Mutating a minibinder against a pentapeptide repeat protein

The target is a pentapeptide repeat-containing protein from Vibrionaceae.

Target sequence: MRISLYSLVLLSAPFSIAEELPFPTINGCEMKPYTQCTEMDFSGQDLSNLELTGADFQRSNFRGANLSHSILKNANLKKADFTQAKLFRTDLRHANARVAKFDKAKMKAIKGWAMFAQVASFNGADLTGANLEFARVSKATFHGAILEAANLEMVWATKTDFFKSNMRNSNLQEAKFYGANLKDVDMTGSRKHYAIFQDANMQDCTHCPHNW

Starting minibinder: MKEIKIEQVGDKTYTFVLFIDEKNSNGFYPLHIYKDNSSKPVEFAAETLEELKEFAEDYLVKLKRKAQ

Backbone model:
């Protein structure tokens, strides 16, 4: 019916070349597992639905990028900037996000099981329904973050700043809040069995334990 | 080198395999936790051996409380 240049190109291309094209290249970075793309600018890019397990994106700029449904398991995201990024259902299990910025990021339903986010910033982030079980967030900040229905079971949140965050209906079982700032936090409907609040600031904390 | 810790929780046996002298490609020490004879472990990795062992202990606490 219709003859096109695509038909001629496909017929002339060796099969091995076609197999080498399943990974998009964005700003000079091949978007594949274990790619090495540090200190790169991906701001505003569409990086959704990509397999990026083990990728090294240290110090890279993802401001406003869309990483929804992407797999970043075991990725190195240290000092990367995800400010205002879209991370809906992004898989961050075991990712190294130490010192990373997620301010105002849309992170609903992320898979953050056992992620490393010490000293990271989540100020104003939407983490509704996020799985942060066993995550390490010591000295991180969550000013005004939405953690509603999030799973924070066994989270390591020593000296973490949750000022004005929303933890309604969250799972806080076994969470470690040693020295955390929980001022103005709302824990209505949360599960708190065995959580540790030693030295935490709970001034104006709604439905929070008060005898530590 | 691997450190192997076998724990009984209820009627189930958990084998914790700590890779104390082997790091993965990200420079982290792996931990694999096998339930009974499963070939598919729960996997974790930590930047330090101290973190790895603390996770193993926390995971065991969770297992024991779920079995109650």
């Amino acid at each position: 019916m219709r003859i096109s240049l695509y038909s001629l190109v496909l017929l002339s291309a060796p099969f091995s070349i076609a197999e080498e094209l399943p990974f998009p290249t964005i700003n000079g970075c091949e978007m594949k597992p274990y790619t090495q793309c540090t200190e790169m600018d991906f701001s505003g890019q569409d990086l959704s639905n990509l397999e990026l397990t083990g990728a090294d994106f240290q110090r890279s700029n993802f401001r406003g990028a869309n990483l929804s449904h992407s797999i970043l398991k075991n990725a190195n995201l240290k000092k990367a900037d995800f400010t205002q990024a879209k991370l809906f259902r992004t898989d961050l299990r075991h990712a190294n996000a130490r010192v990373a910025k997620f301010d105002k990021a849309k992170m609903k339903a992320i898979k953050g099981w056992a992620m490393f986010a010490q000293v990271a910033s989540f100020n104003g982030a939407d983490l509704t329904g996020a799985n942060l079980e066993f995550a390490r967030v010591s000295k991180a900040t969550f000013h005004g973050a939405i953690l509603e229905a999030a799973n924070l079971e066994m989270v390591w949140a020593t000296k973490t700043d949750f000022f004005k965050s929303n933890m309604r209906n969250s799972n806080l079982q076994e969470a470690k809040f040693y020295g955390a700032n929980l001022k103005d936090v709302d824990m209505t409907g949360s599960r708190k069995h065995y959580a540790i609040f030693q030295d935490a600031n709970m001034q104006d904390c709604t439905h929070c334990p008060h005898n530590w | 080198m691997k450190e192997i810790k076998i724990e009984q929780v209820g009627d189930k046996t958990y084998t914790f395999v700590l890779f104390i002298d082997e790091k993965n490609s990200n420079g982290f020490y792996p931990l694999h936790i096998y339930k009974d004879n499963s070939s598919k472990p729960v996997e974790f990795a930590a930047e330090t051996l101290e973190e790895l062992k603390e996770f193993a202990e926390d995971y065991l606490v969770k297992l024991k409380r779920k079995a109650q």

All structures and binding effects here are computed rather than measured, so they may be mistaken.

The first candidate carries F28W, and its predicted binding is about equivalent to that of the starting design, our initial baseline. Phe28 sits in a binder loop and rests against the target's Asn96 and Phe116, and the larger tryptophan meets the same partners. Nearby, target Arg136 trades its contact with binder Phe44 for one with Phe55. The bigger ring brings no clear benefit in this setting, so the baseline stays.

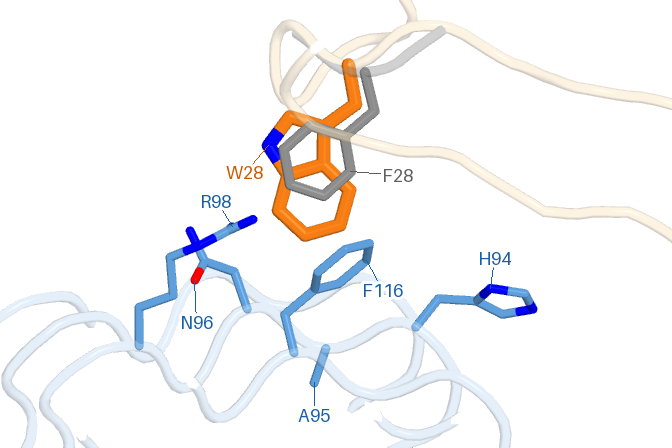
F28W, with the old side chain in gray, the new one in orange and target residues, including Asn96, Arg98 and Phe116, in blue. Throughout, dashed lines are the polar contacts of just the one model drawn; only those that persist from model to model count as bonds in the text.

As a result of the next mutation, S25Y, predicted affinity roughly holds. Ser25, in the same binder loop, only grazes target Tyr34, whereas tyrosine reaches far enough to lie against both Tyr34 and Gly54. Meanwhile, the salt bridge from binder Glu51 to target Arg98 disappears. The gain and the loss may cancel, and the mutation is not kept.

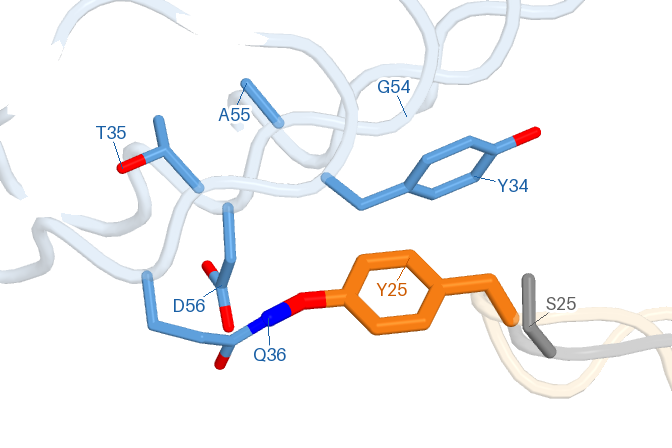
S25Y beside target Tyr34, Gly54 and their neighbors.

The A45V variant looks, in the prediction, like a far better binder than the baseline. Ala45 lies on the binder's fourth strand, just brushing the target's His94 and Phe116. Valine makes firmer contact with His94, and the aromatic residues around it adjust. Binder Phe44 gains target Phe134 and gives up Arg136, while binder Phe55 gains target Ala114 and Phe116 and gives up Trp113.

Valine's branched side chain suits a strand and adds a little hydrophobic bulk, so the benefit plausibly comes from both filling space and reseating those rings. A45V becomes part of the baseline.

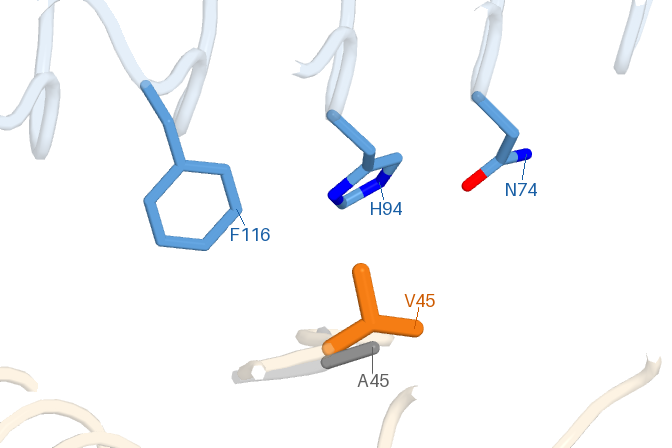
A45V with target Asn74, His94 and Phe116.

K62Y is expected to leave the binder holding the target far less tightly. On the binder's helix, Lys62 does two jobs: it forms a salt bridge with target Glu133 and leans against Phe134. Tyrosine keeps the Phe134 contact and reaches target Glu153, but has no positive charge to offer either glutamate. Binder Val61 also loses target Met154, although the backbone of binder Glu43 gains a hydrogen bond to target His94. The missing charge pair is the likeliest cost, and Lys62 stays.

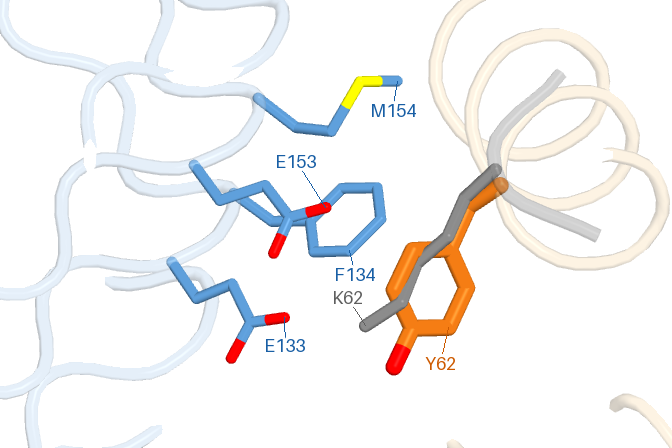
K62Y among target Glu133, Phe134, Glu153 and Met154.

Next comes F55E, a large predicted regression from the baseline. Phe55 projects from the binder's helix into a patch formed by target Ala114, Phe116, Phe134 and Arg136. The glutamate version cannot be placed reliably on the target, so its contacts are unknown. Even with an arginine nearby, replacing a broad nonpolar ring with a carboxylate probably sacrifices packing and puts a charge where it is poorly solvated. The candidate is dropped.

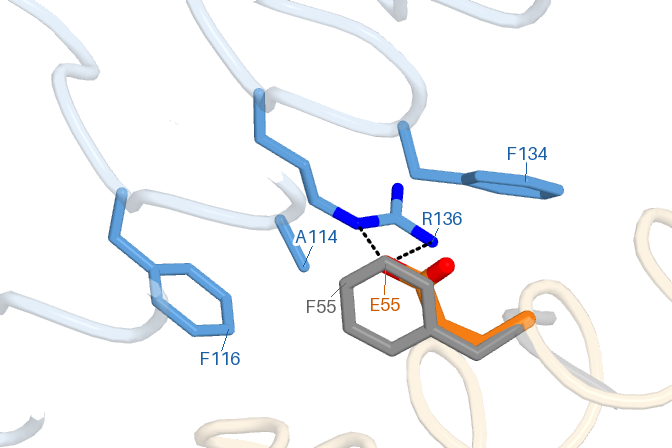
F55E with target Ala114, Phe116, Phe134 and Arg136.

The computed verdict on F44Y is greatly reduced binding. Phe44, on the fourth strand, nestles against the target's Trp113, Ala114 and Phe134. Tyrosine adds only a hydroxyl, yet no trustworthy arrangement of the complex emerges. One reasonable guess is that this nonpolar patch has neither room nor a hydrogen-bonding partner for the extra group. The baseline keeps Phe44.

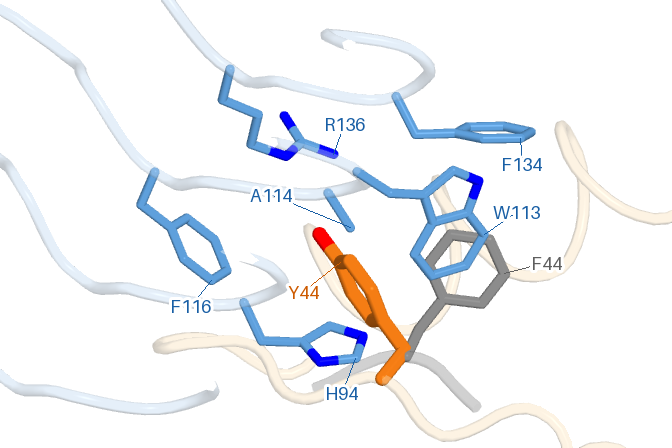
F44Y and the target surface around Trp113, Ala114 and Phe134.

F28W, now made on the baseline containing Val45, gives better predicted binding. Trp28 lies against target Asn96 and Phe116, just as phenylalanine does, so the contacts alone do not explain the gain. The broader indole ring may cover these residues better in the interface as adjusted by Val45. Whatever the cause, a mutation that looks neutral in one background can look useful in another. The baseline now carries both A45V and F28W.

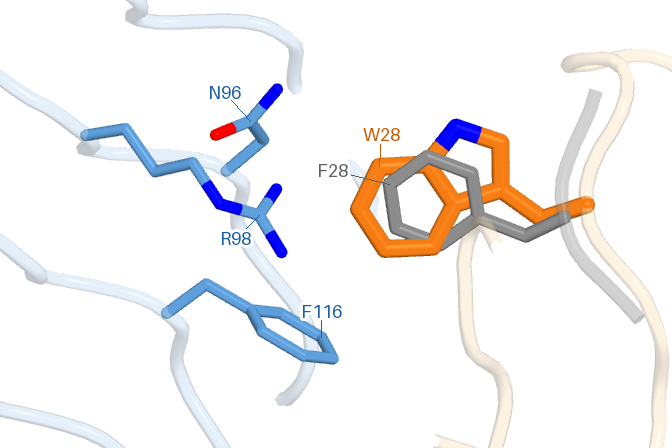
F28W next to target Asn96, Arg98 and Phe116.

With V42W, modelled affinity decreases sharply. Val42 is on the fourth strand, where it touches the ring of target Trp113. The mutant's position on the target is too uncertain for new contacts to be read. Tryptophan may simply be too large for a space that a compact, strand-friendly valine already fills. Val42 is retained.

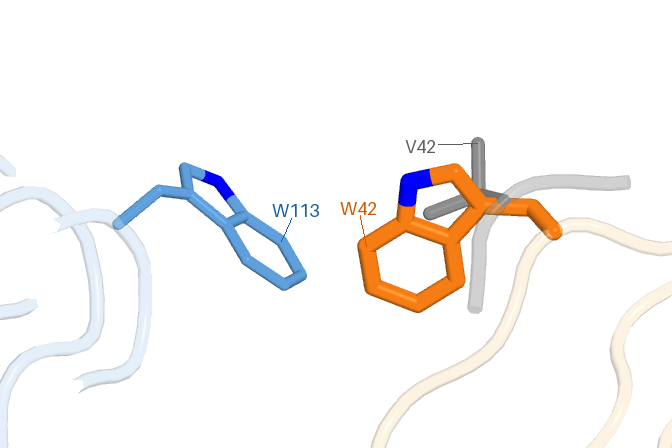
V42W alongside target Trp113.

The F44Y variant, this time with Trp28 present, looks like a much worse binder than the baseline in the prediction. Here there is a modelled complex to inspect. Tyr44 keeps target Ala114 but exchanges Trp113 and Phe134 for His94. Binder Phe55 in turn leaves target Ala114 and Phe116 and picks up Trp113, and binder Asn26 loses its hydrogen bond to the backbone of target Asn74.

Target Arg136 gains a contact with binder Glu51 and a salt bridge with binder Glu54, but these apparently do not compensate. A single hydroxyl seems enough to unsettle the whole aromatic cluster, and the mutation is again discarded.

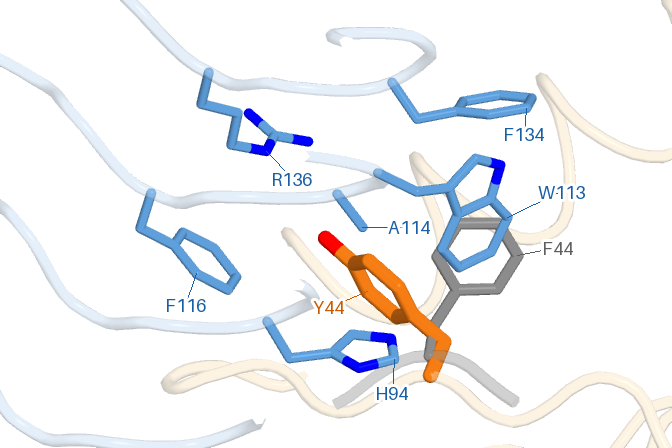
F44Y with target residues including His94, Trp113, Ala114 and Phe134.

D58P probably leaves the binder attached much less tightly, according to the model. From the helix, Asp58 forms a salt bridge with target Arg136, accepts a hydrogen bond from Trp156 and touches Phe134 and Met154. Proline preserves only the Met154 contact. Binder Glu54 takes over the pairing with Arg136, while binder Arg65 loses its packing against target Glu174. Proline also lacks the backbone amide hydrogen that a helix relies on, so distortion may add to the cost of the lost contacts. The baseline is unchanged.

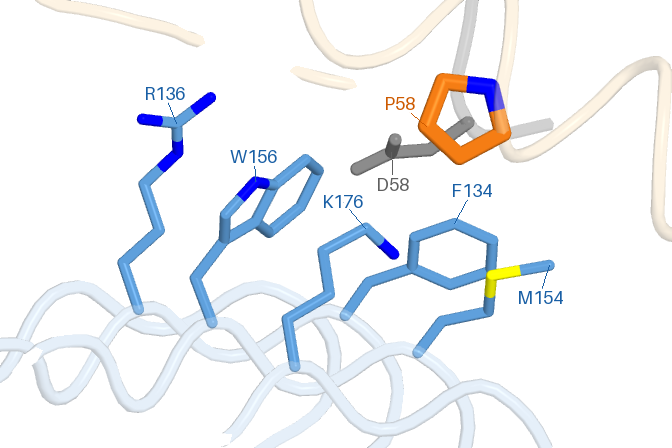
D58P with target Phe134, Arg136, Met154, Trp156 and Lys176.

For V45H, the prediction is a regression from the baseline. Histidine at this strand position makes a hydrogen bond to target Asn74 but gives up valine's packing against His94. A new hydrogen bond often earns little, because both partners must first give up bonds to water. Taken together with alanine, this suggests that a snug fit against His94 is what matters at position 45. Valine stays.

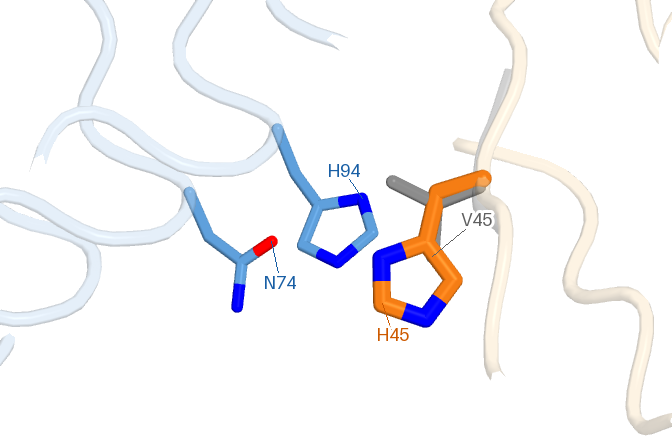
V45H near target Asn74 and His94.

The verdict on F55Y is reduced predicted binding. Tyrosine on the helix still meets target Phe116, Phe134 and Arg136, and adds a hydrogen bond to the Phe134 backbone, but no longer touches Ala114. The salt bridge to Arg136 passes from binder Asp58 to Glu54, and binder Arg65 stops packing against target Glu174. Keeping a ring may explain why the penalty is milder than with glutamate, though the hydroxyl appears to shift the fit. Phe55 remains in the baseline.

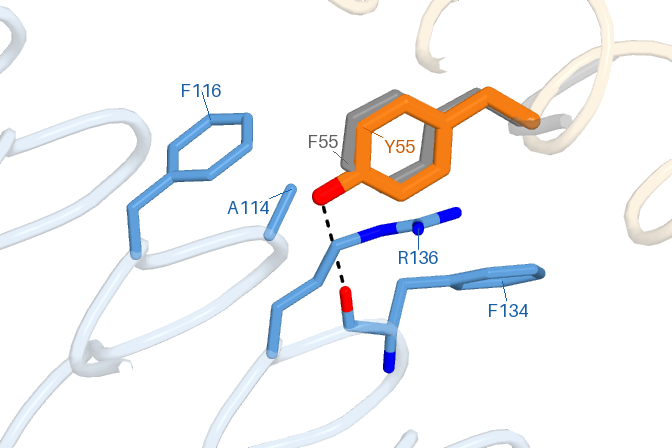
F55Y among target Ala114, Phe116, Phe134 and Arg136.

Compared with the baseline, N26D is computed to bind far worse. Asn26, in a binder loop, forms a hydrogen bond with the backbone of target Asn74, whereas aspartate only skims Gly54 and Asn74. The two side chains have nearly the same shape, but asparagine can donate a hydrogen bond and charged aspartate cannot. If the partner is a backbone carbonyl, that difference would account for the loss. Asn26 is kept.

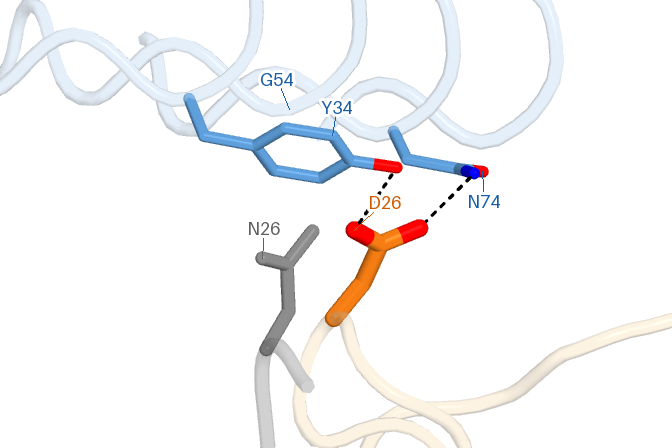
N26D with target Tyr34, Gly54 and Asn74.

As a result of F44M, predicted affinity falls steeply. Methionine still reaches from the strand to target Trp113 and Phe134, but misses Ala114. Elsewhere, binder Trp28 gains a contact with target Asn74, and the backbone of binder Glu43 gains a hydrogen bond to target His94. These modest changes do not fully explain so large a drop. Alongside the tyrosine results, they suggest that the site favors a flat, rigid and wholly nonpolar side chain. The mutation is set aside.

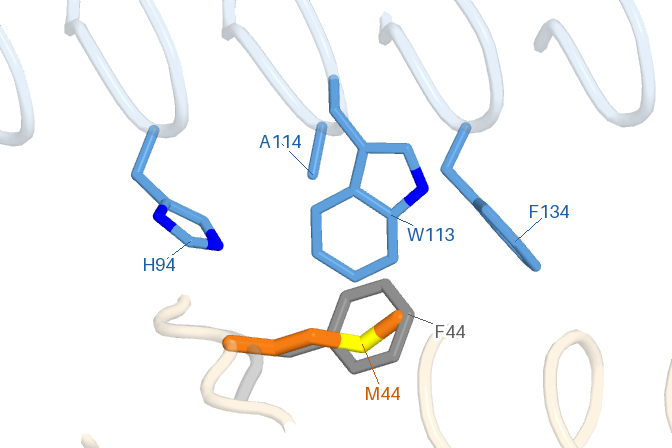
F44M with target His94, Trp113, Ala114 and Phe134.

The K62W variant is modelled as a far worse binder than the baseline. Tryptophan spreads from the helix across target Phe134, Glu153 and Met154 and forms a hydrogen bond with Glu153, but the salt bridge to Glu133 is gone. Binder Tyr59 gains target Trp113, and the binder's Glu43 backbone bonds to target His94, while binder Phe55 and Val61 lose target Phe134 and Met154, respectively.

Both aromatic replacements at position 62 remove the charge and cost Val61 its contact, which suggests that extra surface is a poor substitute for a slim, positive side chain here. Lys62 stays.

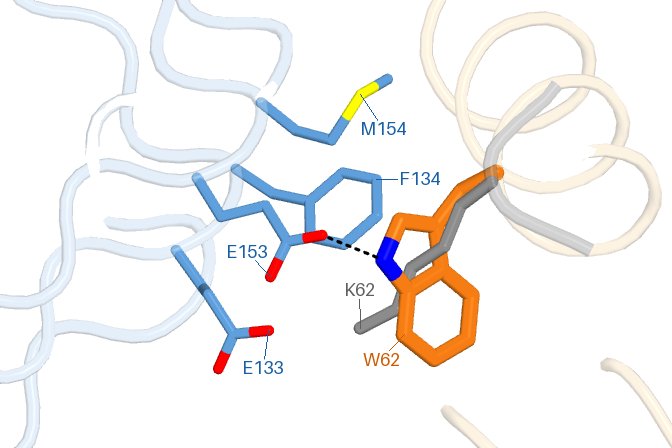
K62W beside target Glu133, Phe134, Glu153 and Met154.

The best design overall combines A45V and F28W. It is predicted to bind far better than the starting design, and its interface is modelled with confidence.

Final sequence: MKEIKIEQVGDKTYTFVLFIDEKNSNGWYPLHIYKDNSSKPVEFVAETLEELKEFAEDYLVKLKRKAQ

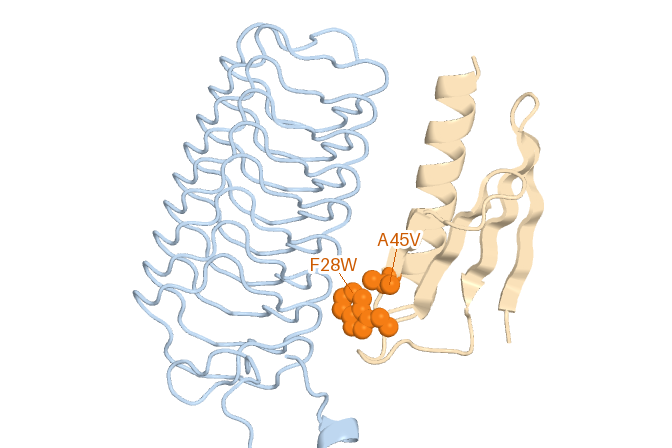
The whole final complex, with the target in pale blue, the binder in pale orange and the mutated side chains, Trp28 and Val45, as orange spheres.

For this target, the predictions favor a closely fitted hydrophobic center. Phenylalanines at binder positions 44 and 55 together cover target Trp113, Ala114, Phe116 and Phe134. Compact valines at 42 and 45 meet target Trp113 and His94, and with Val45 in place, tryptophan is preferred at 28, over target Asn96 and Phe116.

Around that center, they favor specific polar partners: binder Asn26 for the backbone of target Asn74, Asp58 for target Arg136 and Trp156, and Lys62 for target Glu133. Binder Glu47 and Glu51 also pair with target Arg98, and binder Arg65 with target Glu174, though no mutation tests these positions directly.

The predictions argue against adding a hydroxyl to either central phenylalanine, replacing those rings with flexible or charged side chains, swapping the valines for larger rings, or putting proline at 58 in the helix. They also favor keeping the hydrogen-bond donor at 26 and the positive charge at 62, even when a replacement touches more of the target.